# Substitutions in a minibinder against a TRAM domain-containing protein

The target is a TRAM domain-containing protein from the PVC group.

Target sequence: MSAKLPRYKAGDVVSVTRAEDPKPKSGKARVWFVADDGFGGVVTGGTPPDIEIGASIQLEVAAVMQHGGYNFRVPKGKAQARK

Starting binder sequence: SVEVLVEEVPVDNYTEEDLERKIERLRRKYGLSEDDASMARVAFRFARRNGMANQMIPLKDGRILVIRFRRVRRSQ

Predicted structure:
């Protein structure tokens, strides 16, 4: 069943995939990530991971935007390494 | 509770022209911005590659539009 609304909350560590940048080449490009529920966002408060478009990484949900999507951040748990 | 509208977009077999036509219809129907259209193109292509993407757009009248771009057929 596909979610119609974002299913994750702040603090969740989720698998995200880098999408194509949503802005044209004018100005600064945004690095866009999409979670497995199909909703996406940008990294705030730090440098986004430099991974290829189509590659995946674990990020923490920093916030769920009231008007849609997520803000992400690099997990504080020491680079989201497996335990 | 906020009213949520859902538009389903099956991304299979769309040409670039089909995508632009769909985007134009949605722009007229909901008053979407050019930034919304730019994001829709990204979400569409993402869904074709990965199966699904959602775009959530707050409308001026307070409703929220969710455009669900989905691959509904198996890739070959």

All structures and binding effects described here are computed rather than measured.

## R45N, F46L, N54F and M56G

In the starting binder, helix 2 residue R45 forms a salt bridge with target E20, while F46 rests against target T17, A19 and V34. On strand 2, N54 hydrogen-bonds to the backbone of target D37 and G38, and M56 contacts target P6, F39 and G68.

Predicted binding after these substitutions is far worse than that of the starting design. No reliable pose emerges, and the loss cannot be assigned to any one change.

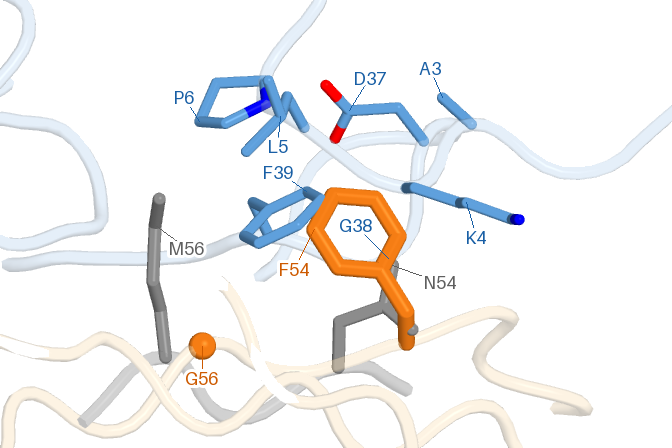
N54F and M56G overlaid on the starting pose, with old side chains gray, new ones orange and target residues, including P6, D37, G38 and F39, blue. Throughout, dashed lines are the polar contacts of just the one model drawn; a bond that most other predictions lack is treated as absent in the text.

## M56K

This variant changes only binder M56, which lies against target P6, F39 and G68. According to the prediction, M56K makes the binder far worse at holding the target, with no dependable bound arrangement. Lysine is similar in length to methionine, but its charge is probably costly to bury against proline and phenylalanine.

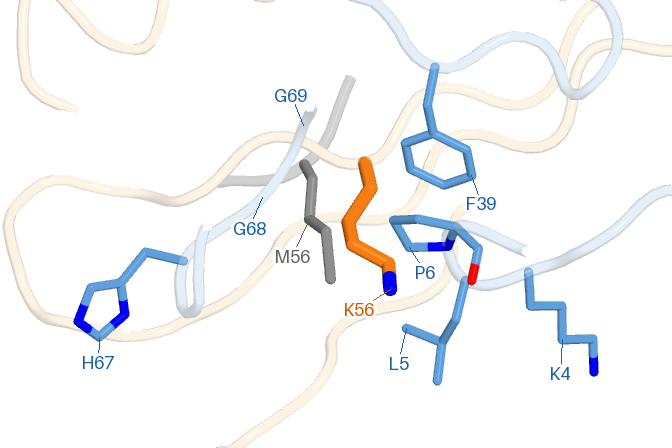
M56K overlaid on the starting pose beside target P6, F39 and G68.

## F46R

Arginine replaces binder F46, whose ring covers target T17, A19 and V34. Predicted affinity is severely compromised, and the binder cannot be placed with confidence. This largely nonpolar patch likely suits an aromatic ring much better than a charged group that favors water.

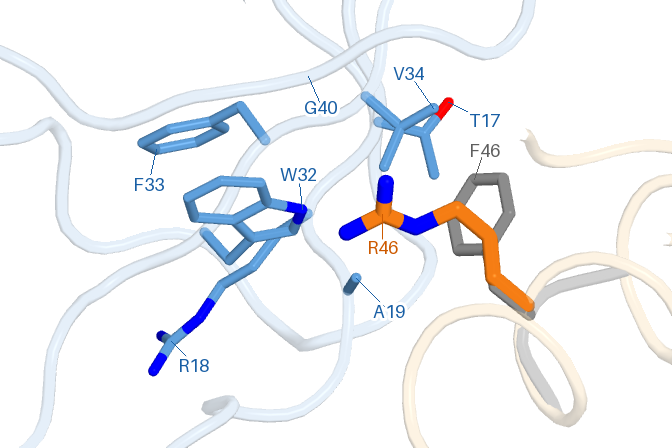
F46R overlaid on the starting pose beside target T17, A19 and V34.

## R68K

Binder R68, on strand 3, only grazes target S2 and K4. Modelled binding after R68K is on par with that of the starting design, which remains the current lead. The lysine still brushes target S2, suggesting that this peripheral position accepts either basic side chain.

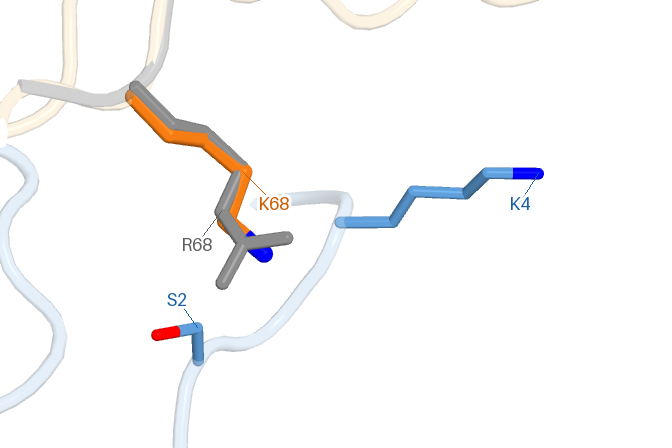
R68K beside target S2 and K4.

## F46W, M52N, N54Y and M56L

These substitutions alter binder F46, over target T17, A19 and V34, and strand 2 residues M52, N54 and M56, which together cover target D37 through F39. The prediction makes this variant much worse at holding the target and offers no trustworthy pose. Larger rings may crowd the interface, but the individual effects cannot be separated.

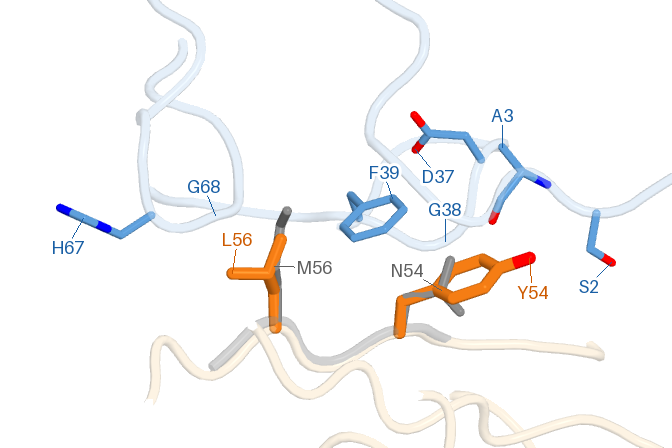
M56L and N54Y overlaid on the starting pose near target D37, G38, F39 and G68.

## R45H and N50K

On binder helix 2, R45 pairs with target E20, while N50 makes only faint contact with target T17. Predicted affinity for the double substitution is improved, and this variant becomes the current lead.

Binder H45 scarcely reaches target E20, but K50 hydrogen-bonds to the backbone of target G54. Earlier in the helix, binder D35 gains contact with target K25 and a salt bridge to target R30, and binder S38 hydrogen-bonds to the backbone of target K23. These gains plausibly outweigh the lost salt bridge, although neither substitution can be credited alone.

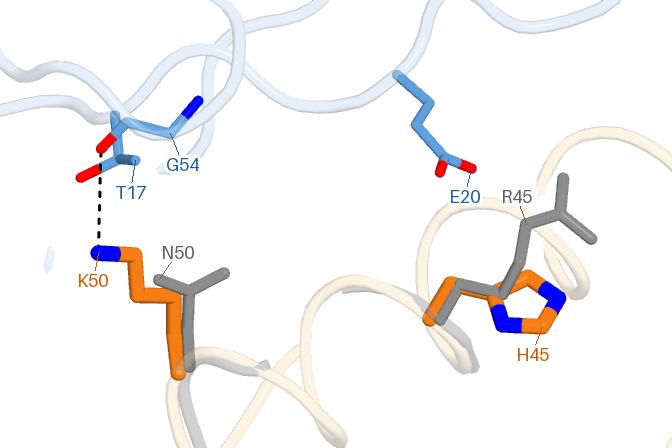
R45H and N50K beside target T17, E20 and G54.

## V66G

Glycine removes the side chain of binder V66, which leans on target F39 from strand 3. Computed binding is far worse than that of the current lead, and the pose is uncertain. The likely costs are a lost hydrophobic contact and a more flexible strand, since glycine supports β structure poorly.

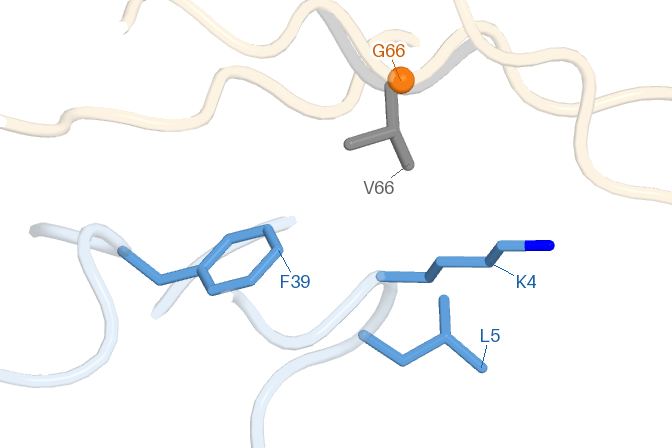
V66G overlaid on the current lead's pose near target K4, L5 and F39.

## V66F

Here binder V66, next to target F39, becomes phenylalanine. The binder is predicted to be no better or worse at holding the target, and valine is retained. The ring reaches target M1, A3 and K4 as well as F39, but binder V6 loses target K4, and binder M56 loses target L5 and P6. The added bulk appears to trade some contacts for others.

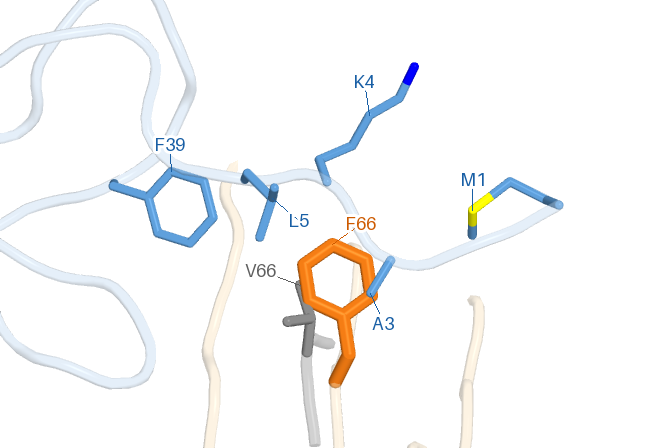
V66F beside target M1, A3, K4 and F39.

## V42A

Binder V42, in helix 2, sits against target E20 and P22. Expected affinity for V42A is severely compromised. Alanine keeps only the contact with target P22, while binder S38 and V66 lose their packing against target K23 and F39, respectively. The smaller side chain probably leaves a gap that loosens the wider interface.

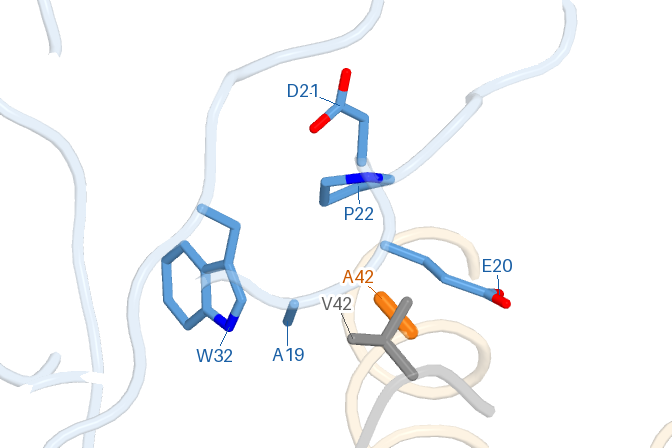
V42A beside target E20, P22 and W32.

## M39D

Aspartate replaces binder M39, a helix 2 residue touching target P22 and W32. Predicted binding is worse than that of the current lead.

Binder D39 stays against target W32 and forms a salt bridge with target R30, but no longer meets target P22. Binder D35 loses its own bridge to that arginine, and binder S38 loses its hydrogen bond to target K23. The new charge seems merely to displace an existing ion pair while sacrificing nonpolar contact.

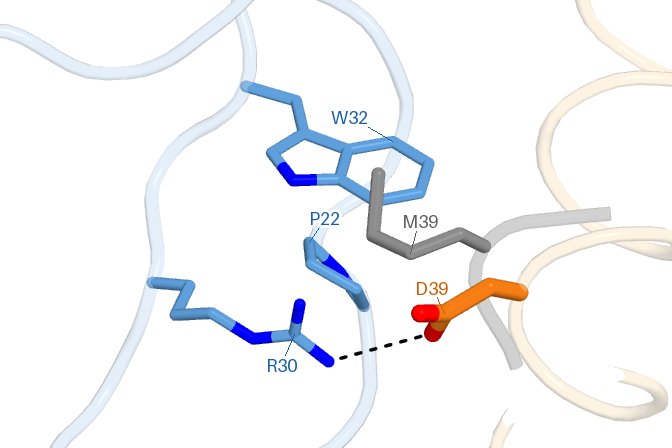
M39D beside target P22, R30 and W32.

## D35Y, S38F, N54H and M56S

Binder D35 and S38 make polar contacts with target R30 and K23, respectively. Binder N54 bonds to the target backbone at A3, D37 and G38, and binder M56 covers target L5, P6 and F39.

In the prediction, replacing all four leaves the binder far worse at holding the target, without a credible pose. Polar and hydrophobic interactions may both suffer, in unknown proportions.

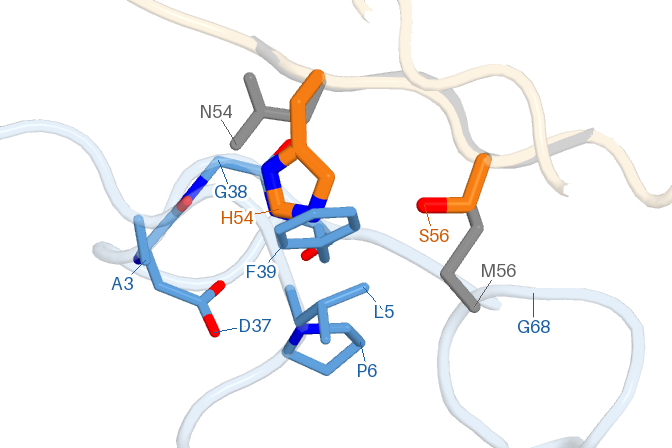
N54H and M56S overlaid on the current lead's pose near target P6, D37, G38 and F39.

## V42T, N54L, V66I and R68W

Binder V42 contacts target E20 and P22, binder N54 and V66 both meet target F39, and binder R68 skims target S2 and K4. Computed affinity for this combination is heavily compromised, and the bound geometry is unresolved. Leucine cannot make asparagine's side-chain hydrogen bonds, which is one possible cause among several.

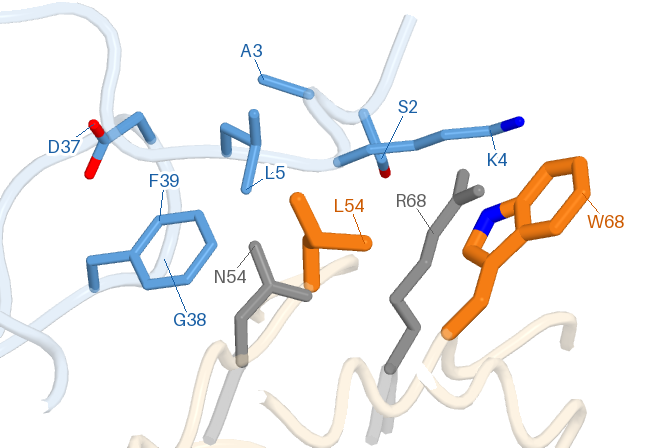
N54L and R68W overlaid on the current lead's pose near target S2, K4, D37 and F39.

## V42M

Methionine lengthens the side chain at binder V42, beside target E20 and P22. Modelled binding is worse than that of the current lead.

Binder M42 keeps those neighbors and adds target A19 and W32. However, binder D35 leaves target K25 and R30 to pair with target K23, and binder S38 loses its hydrogen bond. Together with V42A, this suggests a space sized for valine, where extra length disturbs nearby polar contacts.

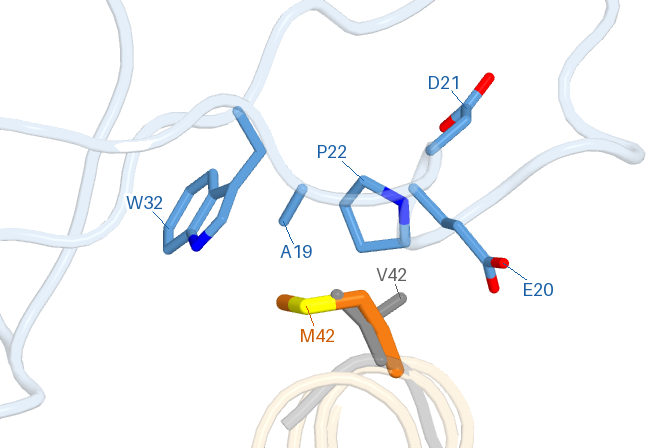
V42M beside target A19, E20, P22 and W32.

## V42Y and P58T

This variant changes binder V42, against target E20 and P22, and strand 2 residue P58, against target H67. The pair is predicted to make the binder far worse at holding the target, and no convincing complex results. Given the response to methionine, crowding by tyrosine is a plausible cause.

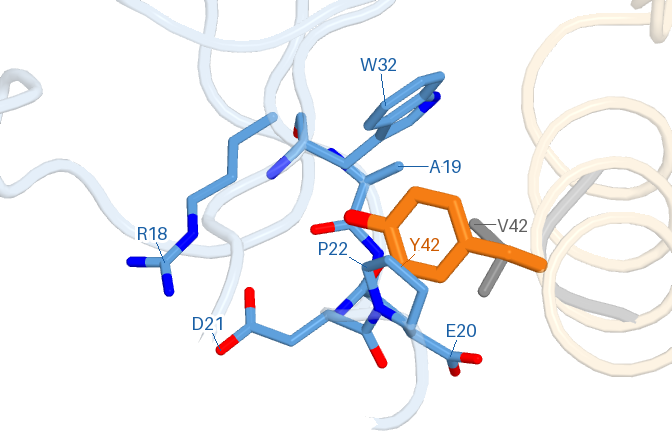
V42Y overlaid on the current lead's pose near target A19, E20, P22 and W32.

## M39I

Isoleucine replaces binder M39 against target P22 and W32. Predicted affinity is improved, and M39I joins R45H and N50K in the current lead.

Binder I39 touches the same target residues, and binder M56 loses contact with target L5, so the contacts do not explain the gain. A branched, less flexible side chain may offer similar nonpolar packing at a lower cost in mobility.

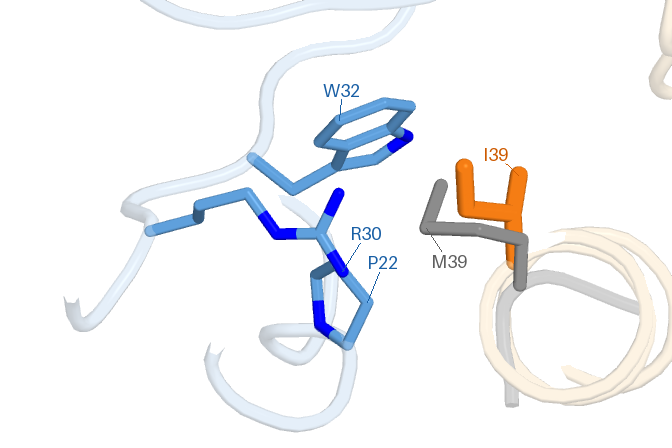
M39I beside target P22, R30 and W32.

## N13L, L19F, I23L and H45R

Binder N13, in a loop, and L19 and I23, in helix 1, have no persistent contact with the target. Binder H45 lightly touches target E20. Predicted binding after these substitutions is better than that of the current lead, and all four are carried forward.

The restored binder R45 again forms a salt bridge with target E20, while the other three positions still lack lasting target contacts. The ion pair is the most direct explanation, but effects on the binder's own fold cannot be excluded.

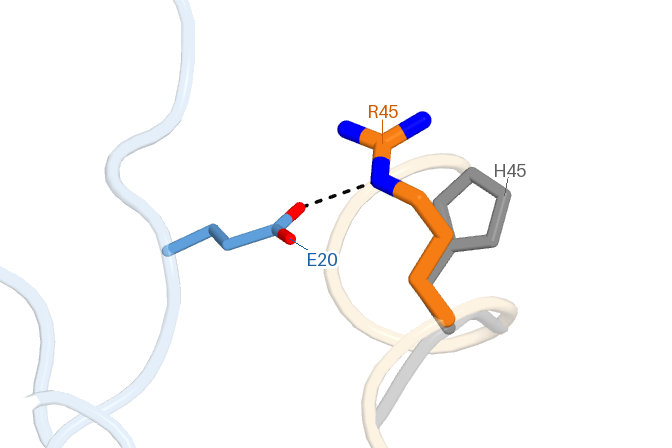
H45R beside target E20.

## P58T

Binder P58, which rests on target H67, now changes alone. According to the prediction, P58T leaves the binder's hold on the target about the same, so proline stays. Threonine instead hydrogen-bonds to the backbone of target Q66, apparently an even exchange. This points to V42Y as the damaging member of the earlier pair, although the background sequence differs.

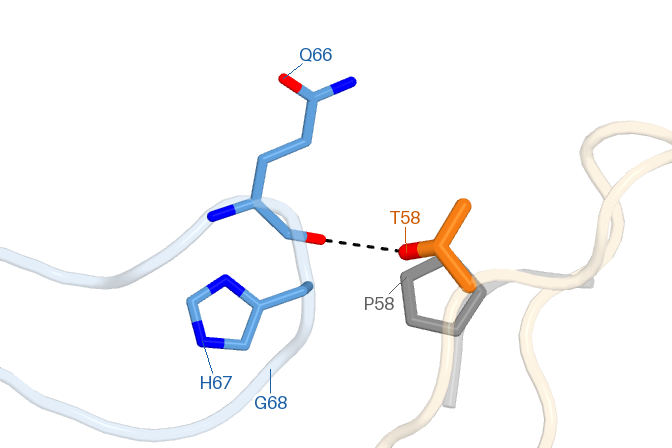
P58T beside target Q66, H67 and G68.

## V6I, N54H, M56K and I64V

Binder V6, on strand 1, touches target K4, whereas binder I64, on strand 3, has no consistent target partner. Binder N54 bonds to target D37 and G38, and binder M56 contacts target L5, P6, F39 and G68.

Predicted affinity is severely compromised, with no reliable pose. M56K alone is highly damaging in the starting design and may be sufficient to explain this result.

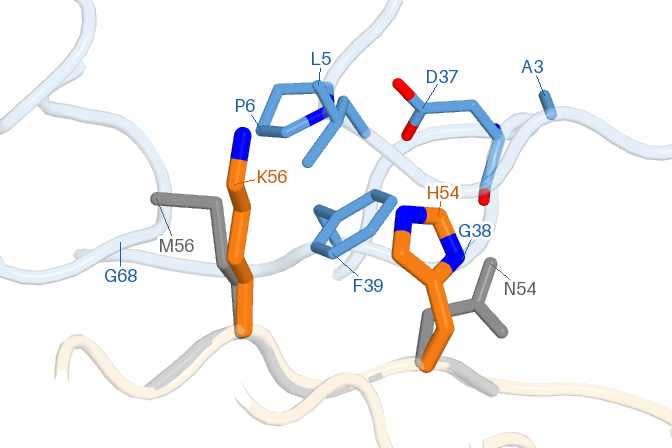
M56K and N54H overlaid on the current lead's pose near target L5, P6, D37 and F39.

## N13L, L19F, I23L, M39I and N50K together

The best design overall carries these five substitutions, with binder position 45 returned to arginine. It is predicted to bind far better than the starting design, and its interface is modelled with confidence.

Final binder sequence: SVEVLVEEVPVDLYTEEDFERKLERLRRKYGLSEDDASIARVAFRFARRKGMANQMIPLKDGRILVIRFRRVRRSQ

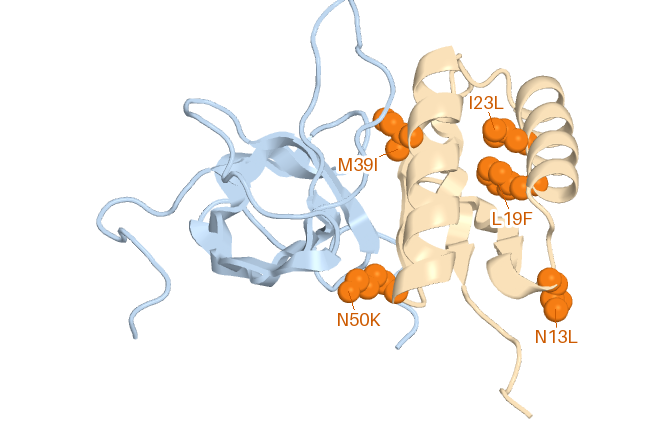
The final complex, with the target pale blue, the binder pale orange and side chains that differ from the start as orange spheres.

## What the target wants from a binder

The predictions favor nonpolar side chains at the center of the interface. On binder helix 2, these are isoleucine at 39 against target P22 and W32, valine at 42 against target E20 and P22, and phenylalanine at 46 over target T17, A19 and V34. On the strands, they favor methionine at 56 against target L5, P6 and F39, and valine or phenylalanine at 66.

Polar contacts surround this center in the best model. Binder D35 pairs with target K25 and R30, and binder R45 and R49 pair with target E20. Binder S38, K50 and N54 hydrogen-bond to the target backbone at K23, G54 and D37/G38, respectively. No variant isolates these positions, although every combination that replaces binder N54 fares far worse.

The predictions disfavor positive charge at binder positions 46 and 56, aspartate at 39, glycine at 66, and either shrinking or enlarging the valine at 42. Lysine at 68 and threonine at 58 are tolerated without predicted benefit.